# A minibinder interface with a Rho termination factor N-terminal domain-containing protein

Target sequence: MSVEEFEKGYFYATELKAFAKELGIDVGTLRKNEVEDHIKARLSGSKDTPLPKSVSNRKTGGSRDRLLPDSYVVNYVSDKATKAFLKEEISKRDPDLKDKSGQWYWLNDWRKEQIRNNRKITYRELIDRLYELMTTKGRLPRIPSTRFNNFITDFLADPENEGATRQEAMDEWERLKKMPVQKNYQEYKKFRNETA

Starting binder sequence: SNENQAMLEQLILYLLEAIEGAKSHESLLQELSEVESNVEEEIEATKDQGDEEYQRKMTMLLEFTRKLMRQARARIAEEKAAQ

Modelled complex:
């Protein structure tokens, strides 16, 4: 194992496993097969290459958005000031409305969908959507795992899947969860091609 | 509750995936900041449920996440000083 992998991954992972145990959570049980496969994949990869090529950096050049309802959402930042502005506007409508678990994740997911659909939106539309999320009957869907999000992104980015919808990618994720492979797009693609 | 337990487990797995996927201390710090925000938001969103044990565990998770963030910042500072 490389010194770099030891410093970055192994040390922090050991700390997390000890912490989870204090909470009565056995991380090994939660991800037993996937953790084993992940460790093997990383050890193999460390022999070959130092750095992945593309790191998605959402830091954009440009000024911060003005936090006004009529302002367009251009350089959205999920910081305390922005959240406080949105909550203040919600409070004007319903001062007793309580936060709902997952509201900020799903607001951001909706915002990204507007970008994918080439729709320009205002902060009023974000406020309206947040209000809708906070007033939804029942609980919001669970926050998806990092593996799920990575799979969906990779599936939709592959030219072989040109024209595929997000729903189609989600359906294939459900199939991948049942396959005897690591839960990532590259392994899904290998397995899918072998069974074609 | 079962829902609260599942969310706690999900956030711990999310944190583990962030750790295992990080390519640098800087990118780890960015991922940890996202986890911190999610945990802060969950604490606030569920504070009125009356599940004090969940609130306690989520607070411990927040403090742990912040501990890792301090460690990552220290490592970044060490790397810069060595250059």
């Amino acid at each position: 194992m490389s010194v770099e992998e030891f410093e970055k991954g192994y040390f922090y992972a050991t700390e997390l496993k000890a912490f989870a145990k204090e909470l009565g959570i056995d991380v090994g049980t939660l991800r037993k097969n996937e953790v084993e496969d992940h460790i093997k994949a990383r050890l193999s990869g460390s022999k070959d290459t130092p750095l992945p090529k593309s790191v998605s950096n959402r830091k954009t050049g440009g000024s911060r958005d003005r936090l006004l309802p009529d302002s367009y959402v251009v350089n959205y930042v999920s910081d305390k000031a922005t959240k406080a502005f949105l909550k203040e506007e919600i409070s004007k409508r319903d001062p007793d409305l309580k936060d709902k678990s997952g509201q900020w994740y799903w607001l951001n997911d909706w915002r990204k969908e507007q970008i994918r659909n080439n729709r320009k939106i205002t902060y009023r539309e974000l406020i309206d959507r947040l209000y809708e999320l906070m007033t939804t009957k029942g609980r919001l869907p669970r926050i998806p795992s990092t593996r799920f999000n990575n799979f969906i992104t990779d599936f939709l980015a592959d030219p072989e899947n040109e024209g595929a919808t997000r729903q189609e990618a989600m359906d294939e994720w459900e199939r991948l969860k049942k396959m005897p492979v690591q839960k990532n797009y590259q392994e899904y693609k290998k397995f899918r091609n072998e069974t074609a | 509750s079962n829902e609260n337990q599942a969310m706690l487990e999900q956030l711990i797995l999310y944190l583990l995936e962030a750790i295992e996927g990080a390519k640098s201390h800087e990118s780890l710090l960015q991922e940890l900041s996202e986890v911190e925000s999610n945990v802060e938001e969950e604490i606030e969103a569920t504070k009125d449920q009356g599940d004090e044990e969940y609130q306690r565990k989520m607070t411990m998770l927040l403090e742990f996440t912040r501990k890792l963030m301090r460690q990552a910042r220290a490592r970044i500072a060490e790397e810069k000083a060595a250059q």

The target was a Rho termination factor N-terminal domain-containing protein from Pseudomonadota, or possibly one domain of it, and the binder had 83 residues in three helices. All structures and outcomes here were computed by prediction, and no binding was measured.

In the starting complex, binder helices 1 and 3 covered a largely hydrophobic target surface that included Tyr12, Leu16, Phe19, Leu23, Ile25 and Leu30. Helix 1 also reached target Arg139, Thr146 and Arg147, while helix 2 ran past target Lys83, Ser101 and Trp104. Each candidate was made from the incumbent, the best design up to that point, and compared with it. Residues below belong to the binder unless marked as the target's.

## Helix 2 and the edge at target Tyr12

The first candidate carried N38L/A72V. Asn38 had no consistent target contact, and Ala72, on helix 3, only grazed target Tyr12. The predicted effect was strongly positive, and the candidate became the incumbent. Leu38 packed against target Tyr105 and Ile143, Val72 settled on target Tyr12, and Tyr14 gained a hydrogen bond to the backbone of target Ile143. Both new side chains plausibly buried more nonpolar surface, although this comparison could not separate their contributions.

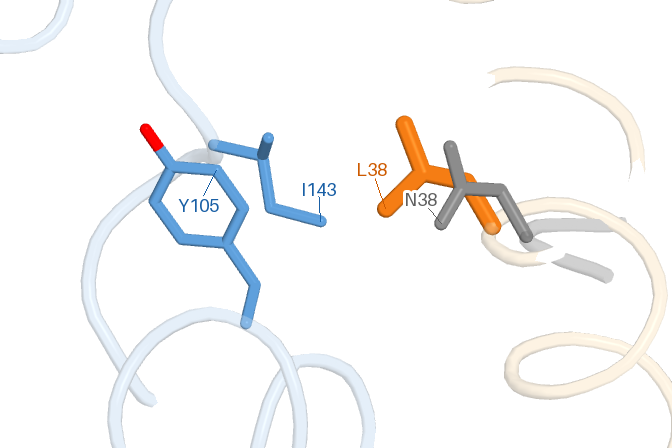
N38L beside target Tyr105 and Ile143, with the old side chain in gray, the new one in orange and target residues in blue. In every panel, a dashed line is a polar contact in that particular model; the description keeps to bonds found in a majority of the models.

K23Y/H25E changed Lys23, a loop residue without a stable partner, and His25, which rested against target Lys8. This candidate was a much poorer predicted binder. Tyr23 only brushed target Gln186, Glu25 made marginal contact with target Lys8 and Tyr12, and Asp48 lost its salt bridge to target Lys98. New contacts from Glu31 and Arg75 apparently did not make up for these losses.

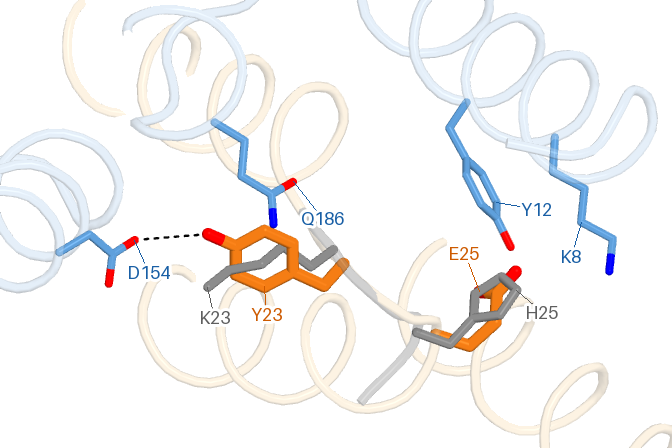
H25E and K23Y, shown with target Lys8, Tyr12, Asp154 and Gln186.

In L28M/L38M, methionine replaced Leu28, which lay on target Tyr12, and Leu38, which touched target Tyr105 and Ile143. The pair was predicted to be deleterious. Met28 kept its partner, but Met38 retained only target Ile143, while Asn4 and Glu42 picked up polar contacts with target Arg139. The reduced packing, or the cost of ordering two more flexible side chains, may explain the decline.

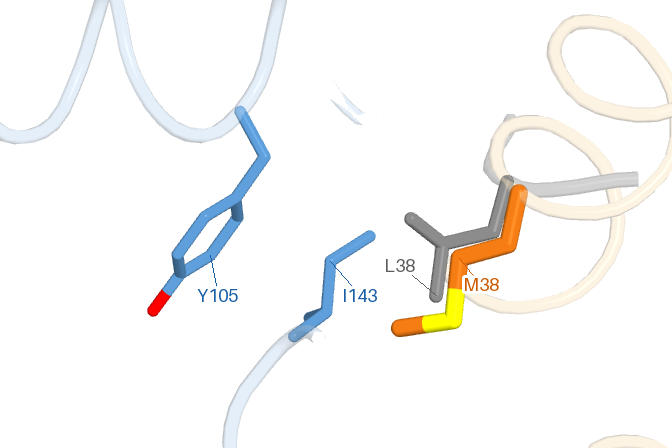
L38M with target Tyr105 and Ile143.

## Positions 14 and 38 and the loop at target Ile143

The next candidate was Q10A/Y14E/E63Q/V72A. Gln10 had hydrogen-bonded to the backbone of target Ile143, and Tyr14 had lain along target Ile143 to Ser145, also bonding to the backbone. Glu63 had no regular contact, and Val72 touched target Tyr12. The candidate was predicted to bind more weakly. Ala10 and Ala72 scarcely reached the target, Gln63 stayed free, and Glu14 met target Ser145 and the backbone of target Thr146. Contact thinned at several places, so no single mutation could be blamed.

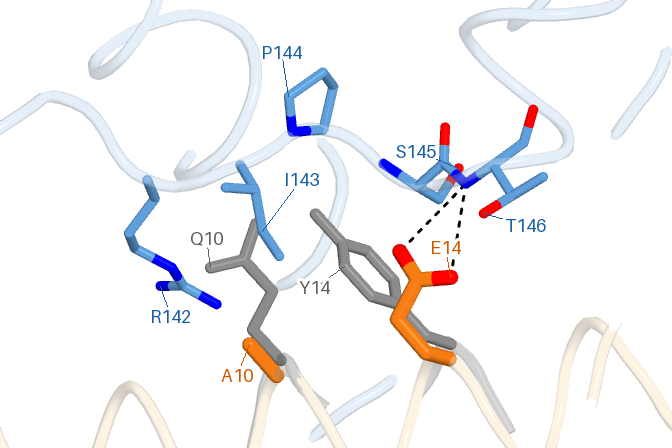
Y14E and Q10A beside the target segment from Arg142 to Thr146.

L38N, on its own, removed the leucine that sat against target Tyr105 and Ile143. The predicted effect was strongly negative. Asn38 found no lasting partner, and Tyr14 lost its hydrogen bond to the backbone of target Ile143. This isolated the value of Leu38 in that incumbent, where it probably both covered nonpolar surface and helped hold the target loop near Tyr14.

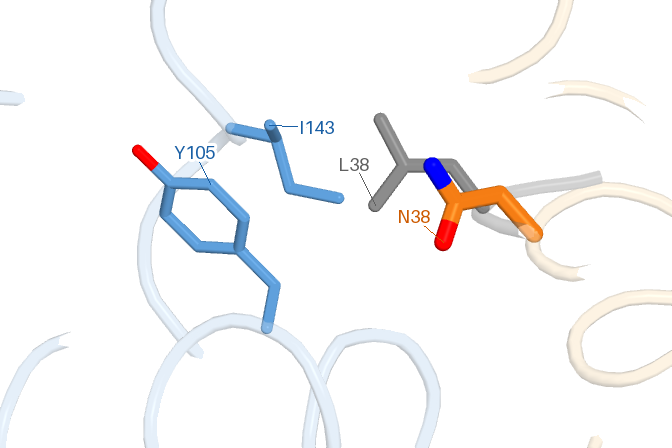
L38N with target Tyr105 and Ile143.

Y14Q/S33K/L38N/E41G combined that mutation with three others. Tyr14 and Leu38 had both engaged the target loop, Ser33 had no consistent contact, and Glu41 had packed against target Lys83 and Trp104, forming a salt bridge with the lysine. The combination was predicted to be beneficial and became the incumbent. Asn38 now lay against target Tyr105 and hydrogen-bonded to its backbone, while Gln14, Lys33 and Gly41 made only glancing contacts. Met7 reached target Ile143 and Glu34 paired with target Lys112, although some contacts were lost, including the Asp48 salt bridge. Removing bulk at positions 14 and 41 may have let the helices seat differently. The value of a side chain at position 38 evidently depended on its surroundings.

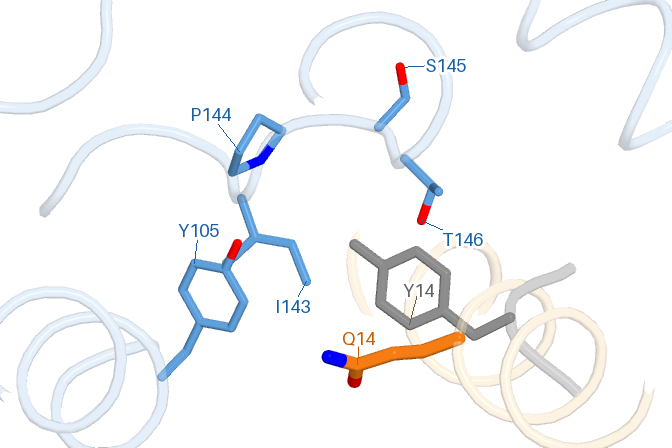
Y14Q with target Tyr105 and the target segment from Ile143 to Thr146.

N38E put a charge in place of the asparagine bonded to the backbone of target Tyr105. The result was a poorer predicted binder. Glu38 still touched that tyrosine, but the hydrogen bond was gone. A carboxylate cannot donate a hydrogen bond as an amide can, and partly burying its charge was probably costly.

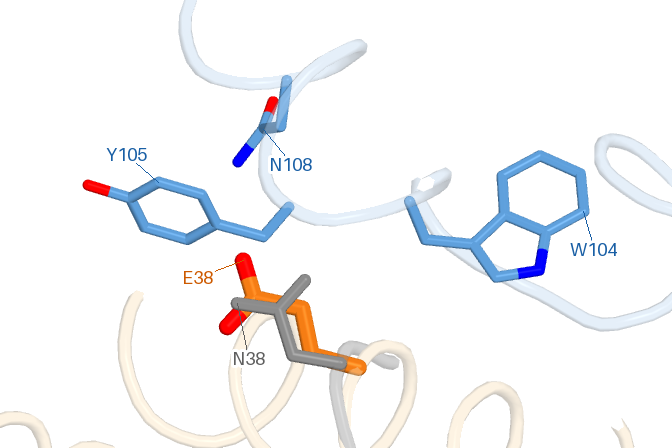
N38E among target Trp104, Tyr105 and Asn108.

## The region around target Lys83 and Asp99

L13T/E31M/S37L/A45R altered helices 1 and 2. Leu13 had touched target Leu30, Glu31 had no settled partner, Ser37 had hydrogen-bonded to target Lys83, and Ala45 had fitted against target Asp99 and Lys100. This candidate was predicted to bind far more weakly. The binder shifted, leaving Thr13 with only faint contacts and the other three new residues with none that persisted. Glu3, Met7 and Glu17 also lost packing. Arginine may have been too large for the space at position 45, but losing the leucine or the serine hydroxyl could have mattered as much.

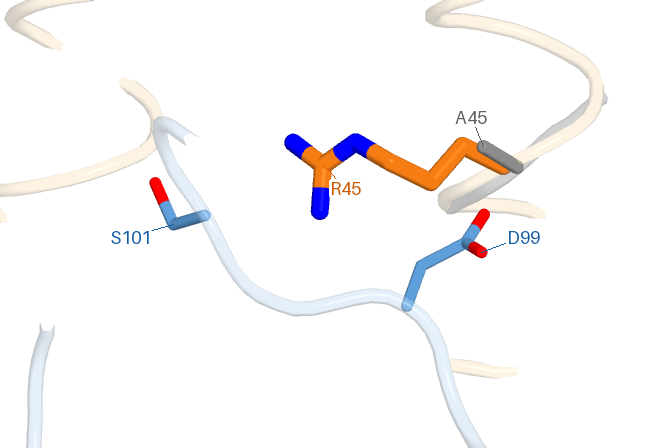
A45R near target Asp99 and Ser101, with the old binder laid onto the new pose.

Q49Y changed a loop glutamine that just reached target Arg139. It was predicted to be neutral, and the incumbent stayed. Tyr49 only skimmed target Ser101 and Arg139, suggesting that the position was too peripheral for a ring to add much.

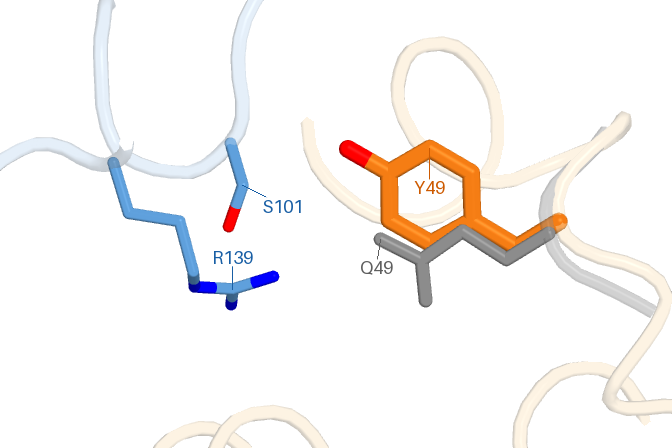
Q49Y with target Ser101 and Arg139.

## The contact face of helix 1

Q10A shortened a glutamine that, in this incumbent, leaned on target Ile143. The candidate was predicted to bind more tightly and became the incumbent. Ala10 and Met7 both packed against target Tyr105, Glu31 formed a salt bridge with target Lys112, and Glu34 met target Asn108, while Glu40 lost its bridge to target Lys83. The small side chain probably allowed a closer approach to the target helix carrying Tyr105. When the same mutation appeared earlier, its companions or the different background may have hidden any benefit.

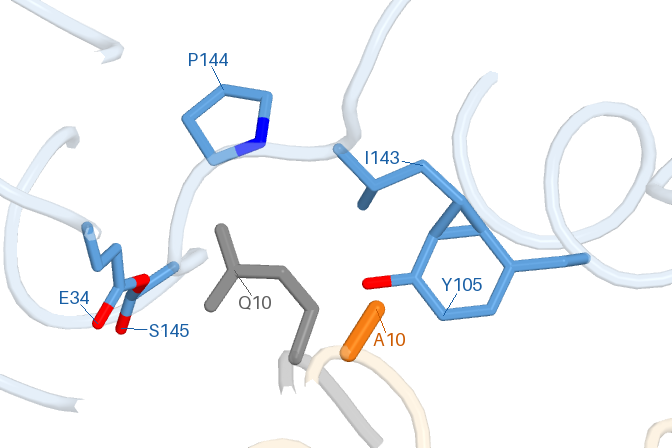
Q10A with target Glu34, Tyr105, Ile143, Pro144 and Ser145.

M7I/E9I/L13R/G41M followed. Met7 had rested on target Tyr105, Glu9 on target Leu30, and Leu13 on target Leu30 and Glu34, while Gly41 lay at the fringe of target Lys83 and Trp104. Together the mutations were predicted to be strongly deleterious. The binder adopted a different pose, with Ile7 on target Arg147, Ile9 on target Ile25 and Thr29, and Met41 grazing target Asn149. Arg13 hydrogen-bonded to the backbone of target Thr29, Leu30 and Lys32. These contacts probably reflected a poor fit in the earlier arrangement, a reminder that new hydrogen bonds need not mean a better interface.

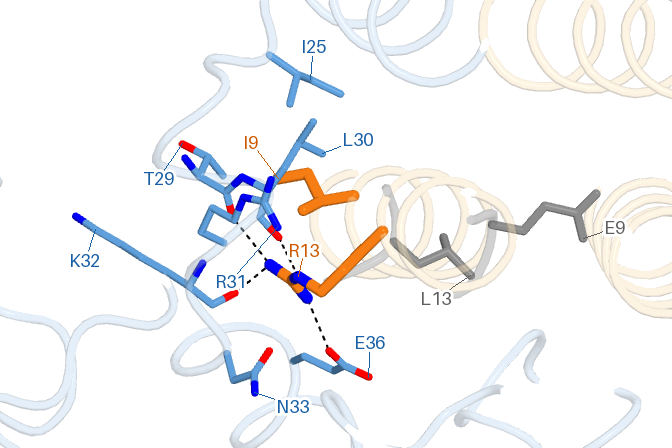
L13R and E9I with target residues including Ile25, Thr29, Leu30 and Lys32.

## Helix 2 along target Trp104 to Lys112

N38Y/Q71Y introduced two aromatic rings. Asn38 had hydrogen-bonded to target Asn108 and the backbone of target Tyr105, whereas Gln71 had hardly engaged target Phe11, Tyr12 and Glu15. Predicted binding was essentially unchanged, and neither mutation was kept. Tyr38 packed against target Trp104, Tyr105 and Asn108, still bonding to the last, and Tyr71 covered target Phe11 and Tyr12. However, Met7 and Ala10 left target Tyr105 and Glu31 lost its salt bridge, so gains and losses may have cancelled.

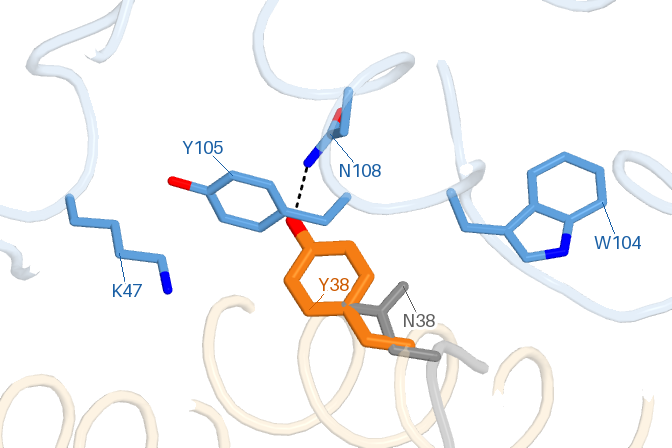
N38Y with target Lys47, Trp104, Tyr105 and Asn108.

Another candidate carried L13H/S37T/E40F/A45D. Leu13 had contacted target Leu30 and Glu34, Ser37 had bonded to target Lys83, Glu40 had brushed that lysine, and Ala45 had sat against target Asp99 and Lys100. The predicted effect was large and negative. The binder could not be placed reliably, so no new contacts were available to explain it. Repulsion between Asp45 and target Asp99 was one possibility, and loss of the nonpolar Leu13 another.

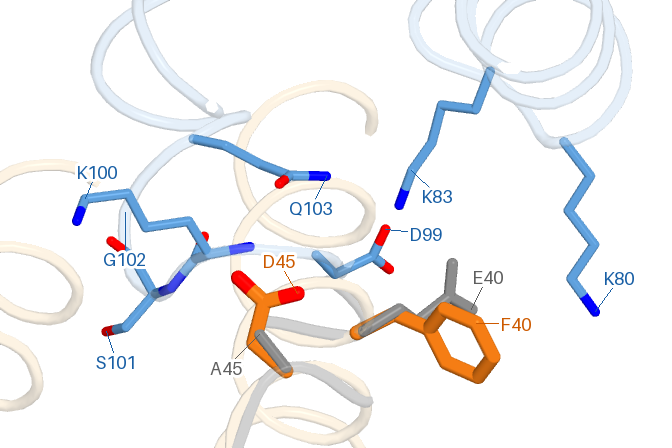
A45D and E40F near target Lys83, Asp99 and Lys100, with the variant laid onto the earlier design's pose.

N38Q lengthened the amide side chain held against target Tyr105 and Asn108 by one methylene group. The mutation was predicted to be neutral and was not carried forward. Gln38 gave up the backbone hydrogen bond but kept the bond to target Asn108 and packed against target Trp104 and Tyr105, apparently an even trade.

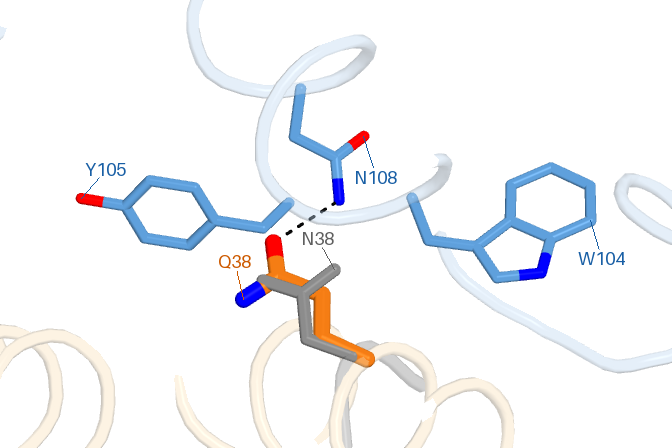
N38Q among target Trp104, Tyr105 and Asn108.

In L8V/K23E/E34S/N38M, the replaced Leu8 had touched target Ile25, Lys23 had been free, and Asn38 had bonded to target Tyr105 and Asn108. Glu34 had lain against target Ser78 and Asn108 and formed salt bridges with target Arg111 and Lys112. This was a far poorer predicted binder. Val8 kept its contact and Glu23 stayed free, but Ser34 made no salt bridges, and Glu31 lost its own. Met38 packed against target Trp104 and Tyr105 without hydrogen bonding. Loss of the charge pairs was a likely cause, though no candidate isolated it.

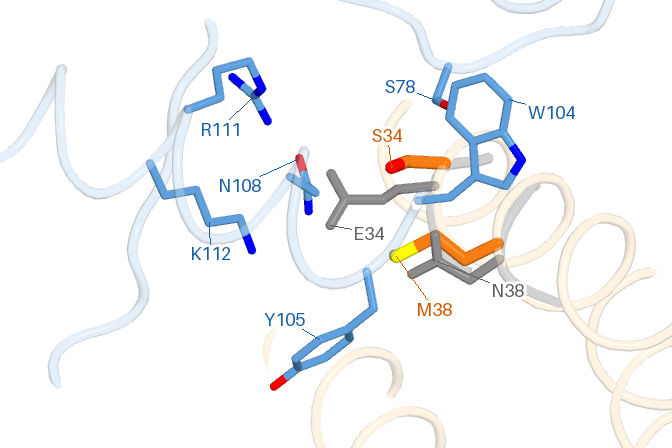
E34S and N38M with target Ser78, Trp104, Tyr105, Asn108, Arg111 and Lys112.

Q14E/S27E added negative charge at Gln14, which lightly touched target Tyr105 and Lys112, and at Ser27, which had no regular partner. The pair was predicted to be strongly deleterious. Glu14 packed against target Tyr105 and Glu27 against target Arg58, contacts that did not explain the drop. Partial burial of charge on an already acidic binder may have contributed.

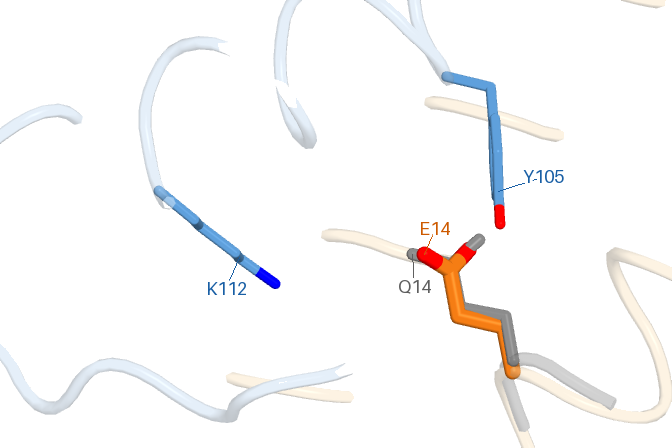
Q14E with target Tyr105 and Lys112.

## The interface as a whole

The best design overall was the incumbent established by Q10A. It differed from the start by Q10A/Y14Q/S33K/E41G/A72V and was a far better predicted binder, with a confidently modelled interface.

Final binder sequence: SNENQAMLEALILQLLEAIEGAKSHESLLQELKEVESNVEGEIEATKDQGDEEYQRKMTMLLEFTRKLMRQVRARIAEEKAAQ

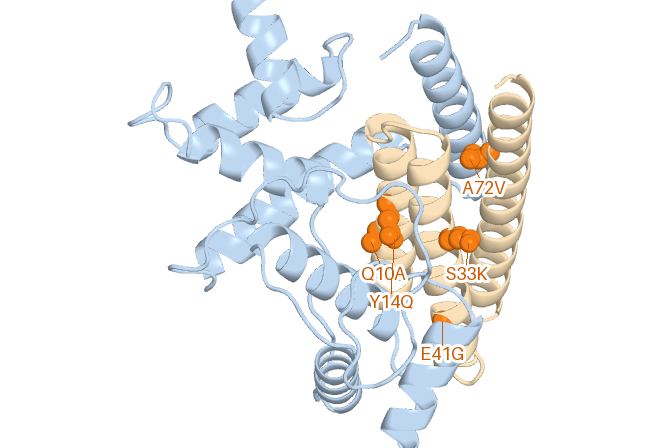
The whole final complex, with the target in pale blue, the binder in pale orange and side chains that differ from the start as orange spheres.

The predictions favored a nonpolar face against the target surface from Tyr12 to Leu30. Leu8, Ile12, Leu13, Leu15, Leu16, Ile19, Leu28, Met60, Leu61, Phe64 and Val72 supplied it, with Glu20 pairing with target Arg31, although most of these positions were never varied. Against target Tyr105, they favored a small residue at position 10 alongside Met7. Position 38 depended on context: leucine was preferred while Tyr14 and Glu41 were present, whereas later asparagine served, with glutamine comparable, as was tyrosine when paired with Q71Y.

Along helix 2, the favored design had acidic residues at positions 31 and 34 facing the basic patch of target Arg111 and Lys112, a serine at 37 for target Lys83, and an alanine at 45 beside target Asp99. The predictions argued against glutamate at 38 and, less certainly because other mutations came with them, against glutamate at 14, polar replacements for Leu13, larger charged residues at 45 and removal of Glu34.